Designing a nanobody against a Bacillus PqqD family protein

The target, a PqqD family protein from Bacillus: MTKYIRNPFVNSRVINNKFYISNHKQGYELNEVSKEIWVLLKNPTSINDITHYIIEEFDGDKDEISKDIEDFIIQLHSKELVDKV

The starting nanobody, numbered sequentially rather than by an antibody scheme: QVQLQESGGGLVQPGGSLRLSCAASGRSISTASGSWFRQAPGKEREFVAVAPPSGLIKFYADSVQGRFTVSRDDAKNTVYLQMNSLKPEDTAVYYCAIGEKIGESSERWYWGQGTQVTVSS

A model of the two together, with the target as the first chain:
């Protein structure tokens, strides 16, 4: 089971009440849900575990949430914001 | 036919603000990424910001992070770029673009005609 962990060199900041993470090239604004996911990724975490946590914490369509989370994690990995472990 | 119409450009003093709008027609943007690019005279077009459909993450060029905010209103089929704390180096033609996946590693892009933003005293 593939797990992901956030890259330790990615910085985070709050600017004008918006949460950003950044690497050397780009800034990325996260919303309330994705910020929670970013917190979970302090430790190695699977997409399935992330999805289960978010579904329990936030209202919404389970299938849509699952797809959005998978896409989000793939985007983070493609931008080297998280590593596979 | 997909068409993108930008508006909201103009002349503004340094430190000022502008809000760009991009109205799409011919298809819904609800499943597409809404993006902004810009091109200054004599330079290559560069990425500014993108709002993917999910709302979980937005991407910004380092030079605009914290000053610019991309957003979307899928009910109005419109993408926005709020530009604050404008600098002379932000002077450019700003282009709206929407991109959608058409395959595993392919995307189709639609481009607007651009709107001029000039930041000068």
């Amino acid at each position: 089971m593939t797990k992901y962990i956030r890259n330790p060199f990615v910085n985070s900041r709050v600017i004008n009440n918006k949460f950003y993470i950044s690497n050397h090239k780009q800034g990325y604004e996260l919303n309330e849900v994705s910020k929670e996911i970013w917190v979970l990724l302090k430790n190695p975490t699977s997409i399935n575990d992330i999805t289960h946590y978010i579904i329990e914490e936030f209202d919404g369509d389970k299938d849509e949430i699952s797809k959005d989370i998978e896409d989000f994690i793939i985007q983070l990995h493609s931008k080297e914001l998280v590593d596979k472990v | 036919q997909v068409q993108l119409q930008e508006s909201g450009g103009g002349l503004v003093q340094p430190g000022g603000s502008l809000r760009l709008s991009c109205a799409a027609s011919g298809r819904s943007i609800s499943t597409a990424s809404g993006s902004w690019f810009r091109q200054a005279p004599g330079k290559e077009r560069e990425f500014v910001a993108v709002a993917p459909p999910s709302g979980l993450i937005k991407f910004y060029a380092d030079s605009v992070q914290g000053r610019f905010t991309v957003s979307r209103d899928d009910a109005k089929n419109t993408v926005y770029l709020q530009m604050n704390s404008l600098k002379p180096e932000d002077t450019a033609v700003y282009y709206c673009a929407i991109g959608e996946k058409i395959g595993e590693s392919s995307e189709r892009w639609y481009w607007g005609q651009g709107t001029q933003v000039t930041v000068s005293s």

All structures and binding effects described here were predicted by computation, not measured in a laboratory.

The first design combined I57L and F59L in the binder's CDR2 loop, and it ranked lower than the start. Ile57 had rested against the target's Tyr28, Leu30 and Phe72, and Phe59 against its Tyr28, Gln75 and Lys79. The variant could not be placed reliably. Both leucines kept the hydrophobic character, so side-chain shape may have mattered.

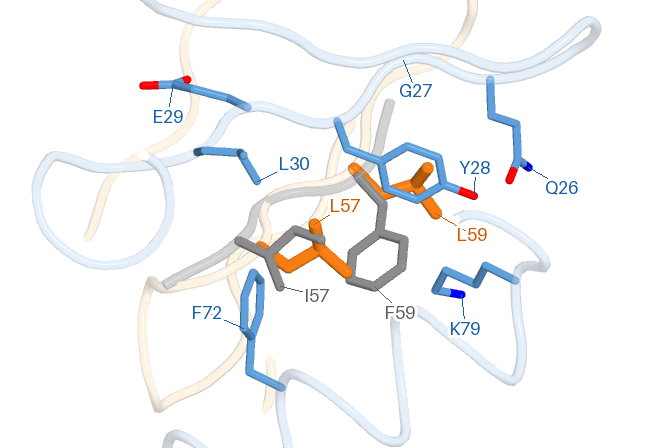
I57L and F59L near target Tyr28, Leu30, Phe72 and Lys79, with old side chains gray, new ones orange and target residues blue. In every panel, a dashed line is a polar contact in that particular model; the text goes by what most predictions agree on, which may be fewer bonds.

Making I57S, K58E and F59Q together was predicted to diminish binding sharply, and no dependable pose emerged. Two hydrophobic side chains became polar. The binder's Lys58 had also formed a salt bridge with target Glu29, alongside a hydrogen bond between their backbones, and a glutamate there would put like charges together. Any of these changes could have contributed.

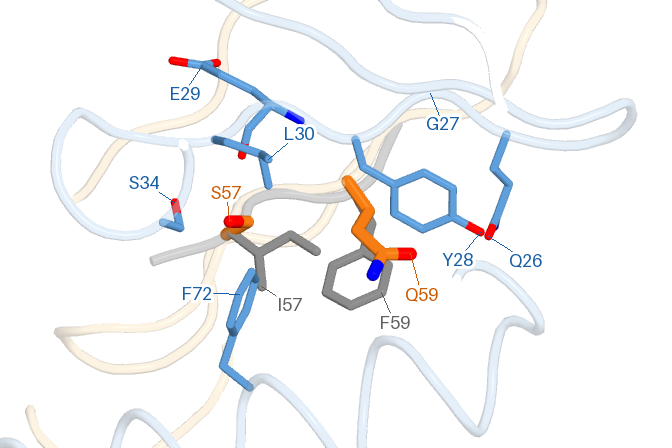
F59Q and I57S, laid onto the earlier pose, near target Tyr28, Leu30 and Phe72.

The pair I57V and F59L was expected to hurt, and its placement was uncertain. Valine kept isoleucine's branching but offered one less carbon to the target's Tyr28, Leu30 and Phe72. As in the first design, position 59 lost its aromatic ring, a possible common cause.

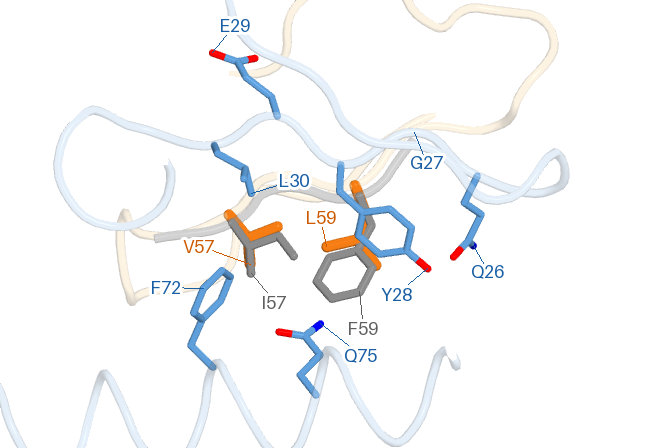
I57V and F59L near target Tyr28, Leu30, Phe72 and Gln75.

With L56Y and I57T, the design ranked far lower. The binder's Leu56 had nestled among Val33, Ser34, Asp68 and Phe72 on the target's helices, with its backbone hydrogen-bonded to Ser34. The variant had no clear binding position. Each substitution brought a hydroxyl to a largely hydrophobic surface, where burying it may have been costly.

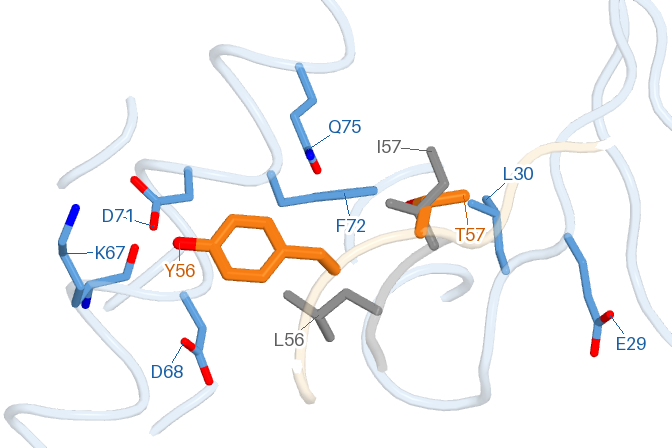
L56Y and I57T, laid onto the earlier pose, near target Leu30, Asp68 and Phe72.

S54P with L56M was expected to hurt considerably. The binder's Ser54 had touched target Asp68, close to the pocket holding Leu56. Proline restricts the backbone and might have distorted the loop, but without a trustworthy pose its effect could not be separated from that of methionine.

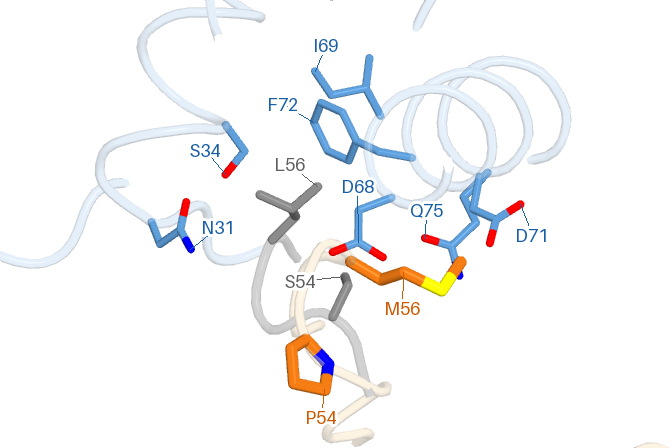
L56M and S54P, laid onto the earlier pose, near target Ser34, Asp68 and Phe72.

L56F, paired with S106K in CDR3, left the ranking essentially unchanged, and the start remained the working design. Phe56 kept leucine's contacts, reached the target's Ile37 and Ile69, and made a backbone hydrogen bond with Asn31. Position 106 made no lasting contact as either residue. The pocket apparently had room for a larger side chain, although the added contacts brought no net gain.

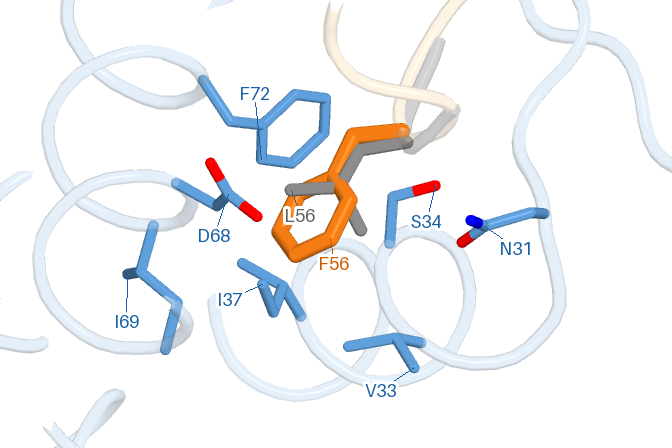
L56F among target Val33, Ser34, Ile37, Ile69 and Phe72.

A large drop in predicted binding followed L56I and F59P, and the pose was unresolved. Isoleucine branches nearer the backbone than leucine and may have fitted the pocket differently. Proline removed the ring that had met target Tyr28, and could also have bent the binder's backbone where it paired with a target strand.

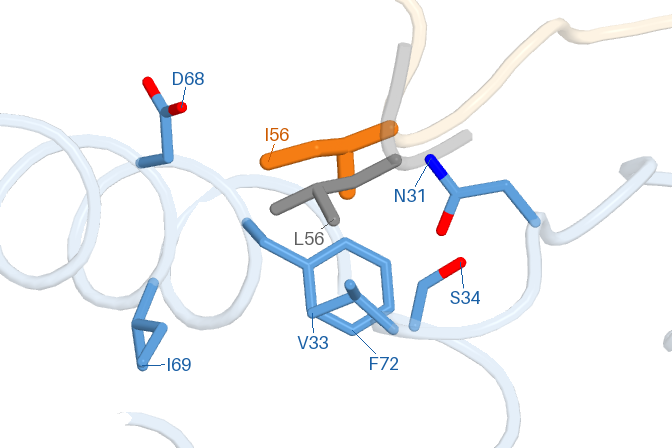
L56I near target Val33, Ser34, Asp68 and Phe72.

I57Y and F59Y together ranked higher and became the working design. Tyr57 kept the target's Tyr28 and Phe72 but exchanged Leu30 for Gln75. Tyr59 stayed against Tyr28 and met Gln26 in place of Gln75 and Lys79, while the binder's Asp62 gained contact with target Lys25. A ring with a polar tip plausibly suited this mix of aromatic and polar neighbors, though neither tyrosine could be credited alone.

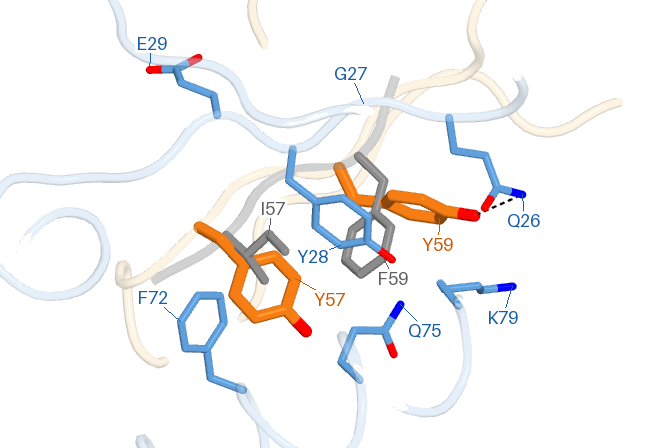
I57Y and F59Y near target Gln26, Tyr28, Phe72 and Gln75.

Adding L56Q and K58F to that design was predicted to diminish binding greatly, and left no credible pose. Glutamine put a polar amide where leucine had met the target's Val33 and Phe72. Phenylalanine could not reproduce the salt bridge from Lys58 to target Glu29. Both were plausible liabilities.

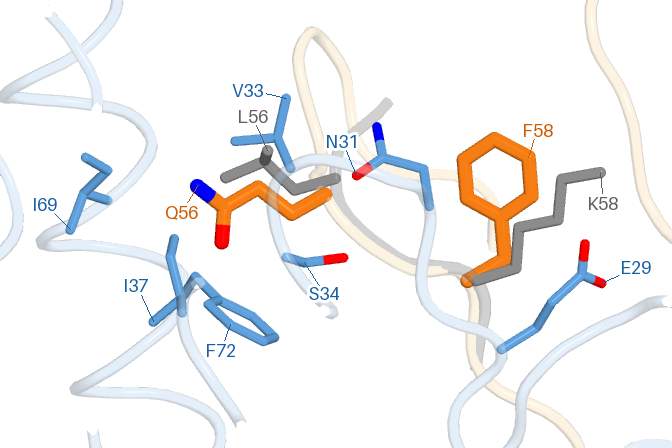
L56Q and K58F, laid onto the earlier pose, near target Glu29, Val33 and Phe72.

The design carrying L56F and Y59F ranked far below the working design and could not be positioned with confidence. Leu56 had occupied the helical pocket, and Tyr59 had lain against the target's Gln26 and Tyr28. Since Phe56 was tolerated earlier, suspicion fell on the lost hydroxyl at 59, although Phe56 might also have fitted poorly beside Tyr57.

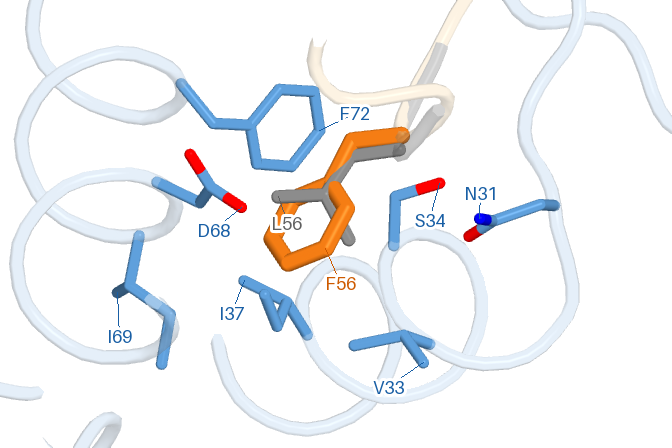
L56F among target Val33, Ile37, Ile69 and Phe72.

G55T and L56M were predicted to boost binding, and both entered the working design. Thr55 kept glycine's backbone hydrogen bond to target Asn31. Met56 retained leucine's contacts and extended to the target's Ile37 and Ile69, while the binder's Ser54 and Asp62 loosened their contacts with Asp68 and Lys25, respectively. Flexible methionine may have filled the pocket more comfortably, and threonine may have steadied the loop. In hindsight, the earlier loss with S54P and L56M more likely came from the proline.

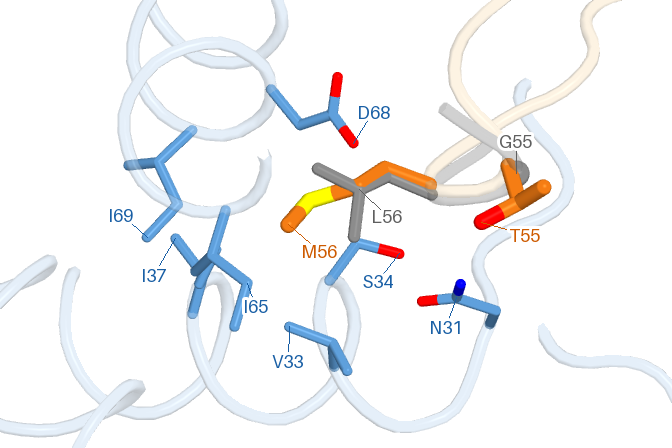
L56M and G55T near target Asn31, Val33, Ile37 and Ile69.

Y59F with S106F was expected to hurt badly. Phe59 still touched target Tyr28 but traded Gln26 for Lys79. The binder's Tyr57 lost a hydrogen bond it had acquired to target Asp71, although Asp62 regained Lys25. Position 106 again made no stable contact, so the missing hydroxyl was the likelier cause, even though these modest shifts did not fully explain so large a drop.

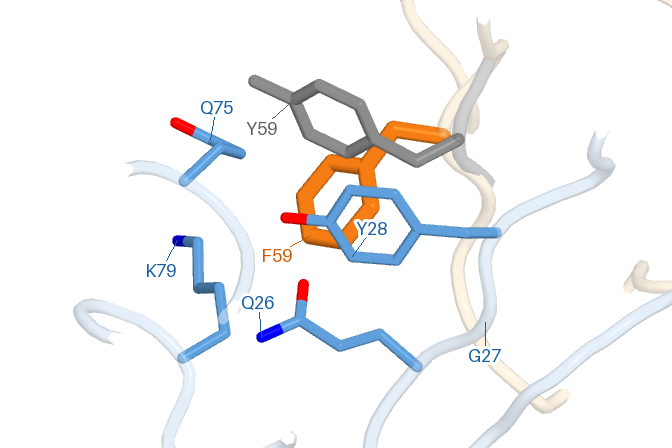
Y59F near target Gln26, Tyr28, Gln75 and Lys79.

The triple substitution Y57N, K58N and Y59V ranked much lower, with no reliable pose. It removed both rings that had flanked target Tyr28, along with the lysine side chain lying against Glu29. The smaller replacements probably covered too little of the target's strand and neighboring helix.

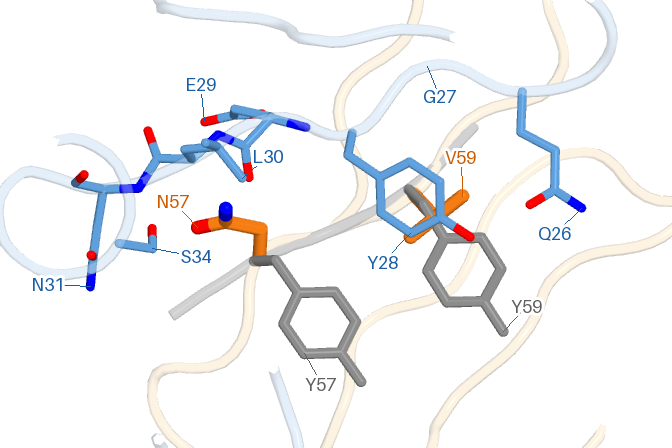
Y57N and Y59V, laid onto the earlier pose, near target Gln26, Tyr28 and Leu30.

Restoring the original residues through Y57I and Y59F was predicted to diminish binding substantially. Ile57 returned to the target's Tyr28, Leu30 and Phe72, giving up Gln75 and the hydrogen bond to Asp71. Phe59 again touched Tyr28 and Lys79. New contacts from the binder's Thr55 to Asn31 and Tyr60 to Glu29 did not compensate. Y59F had now accompanied large losses with three different partner substitutions.

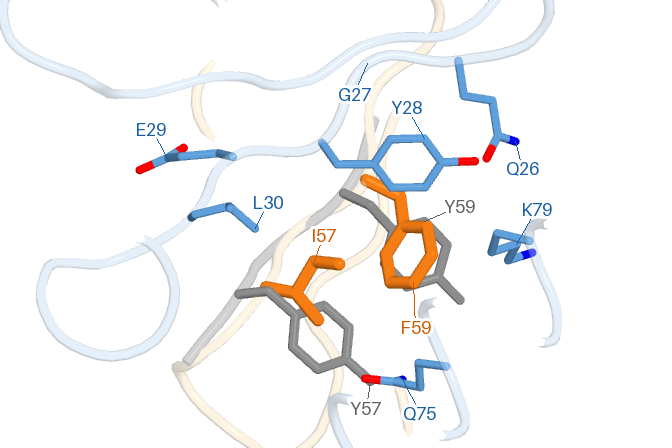
Y57I and Y59F near target Tyr28, Leu30, Gln75 and Lys79.

Combining S54N, Y57I and W109D was expected to help, and this became the working design. Ser54 had only grazed the target's Asp68 and Asp71, whereas the longer Asn54 lay against Asp68 and hydrogen-bonded to its backbone and to Asp71. Ile57 again met Tyr28, Leu30 and Phe72, and Tyr59 gained a hydrogen bond to Gln75 and contact with Lys79. Hydrogen bonds from the binder's Met56 to Asn31 and Thr69 to Lys18 were lost, and position 109 in CDR3 had no persistent contact before or after. Asn54 may have taken over from Tyr57 at Asp71, but no substitution was isolated. Ile57 was evidently acceptable here, which strengthened the case against Phe59.

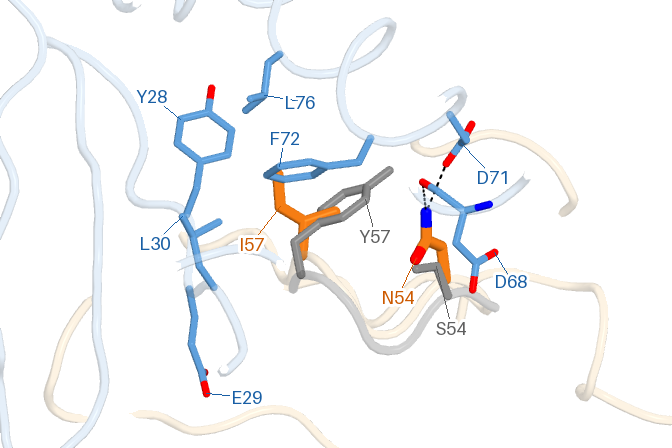
Y57I and S54N near target Tyr28, Leu30, Asp68, Asp71 and Phe72.

With T55G and E107Y, the design fell far lower in the ranking. Gly55 kept the backbone hydrogen bond to target Asn31, position 107 in CDR3 made no regular contact either way, and the binder's Thr69 came to touch target Lys18. The contacts did not explain the loss. Glycine may have made the loop too flexible, but an indirect effect of Tyr107 was also possible.

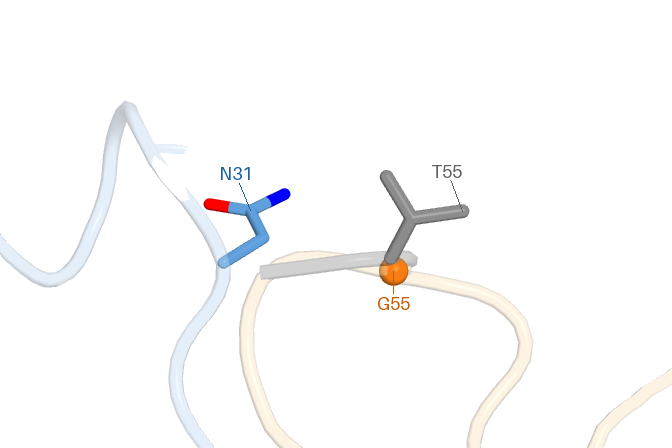
T55G beside target Asn31.

The best design overall carried S54N, G55T, L56M, F59Y and W109D, with position 57 back at isoleucine. It ranked far higher than the start, and its predicted interface was of moderate confidence.

Its sequence was: QVQLQESGGGLVQPGGSLRLSCAASGRSISTASGSWFRQAPGKEREFVAVAPPNTMIKYYADSVQGRFTVSRDDAKNTVYLQMNSLKPEDTAVYYCAIGEKIGESSERDYWGQGTQVTVSS

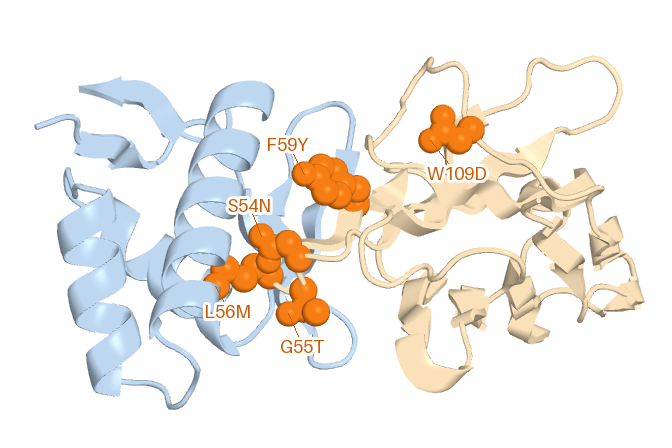
The final complex, with the target pale blue, the binder pale orange and side chains differing from the start as orange spheres.

The predictions favored a binder that gripped this target through CDR2 and the adjoining framework, with the tested CDR3 positions making no lasting contact. Position 56 called for a hydrophobic side chain, with methionine reaching the target's Val33, Ile37, Ile69 and Phe72. Position 57 accepted isoleucine or tyrosine against Tyr28 and Phe72. Tyrosine was preferred at 59, where its ring met Tyr28 and it could hydrogen-bond to Gln75. Asparagine at 54 suited the acidic Asp68 and Asp71, and threonine at 55 accompanied better rankings. The binder's Lys58 and Tyr60 paired their backbones with the target strand at Glu29 and Gly27, while its Gln65 and Gly66 added contacts with Tyr20 and Asn16.

The predictions disfavored designs with proline at 54 or 59, polar side chains at 56, small polar ones at 57, a replacement for Lys58, or a change away from Tyr59. Because substitutions were always made in groups, these preferences remained inferences, best supported for the tyrosine at 59.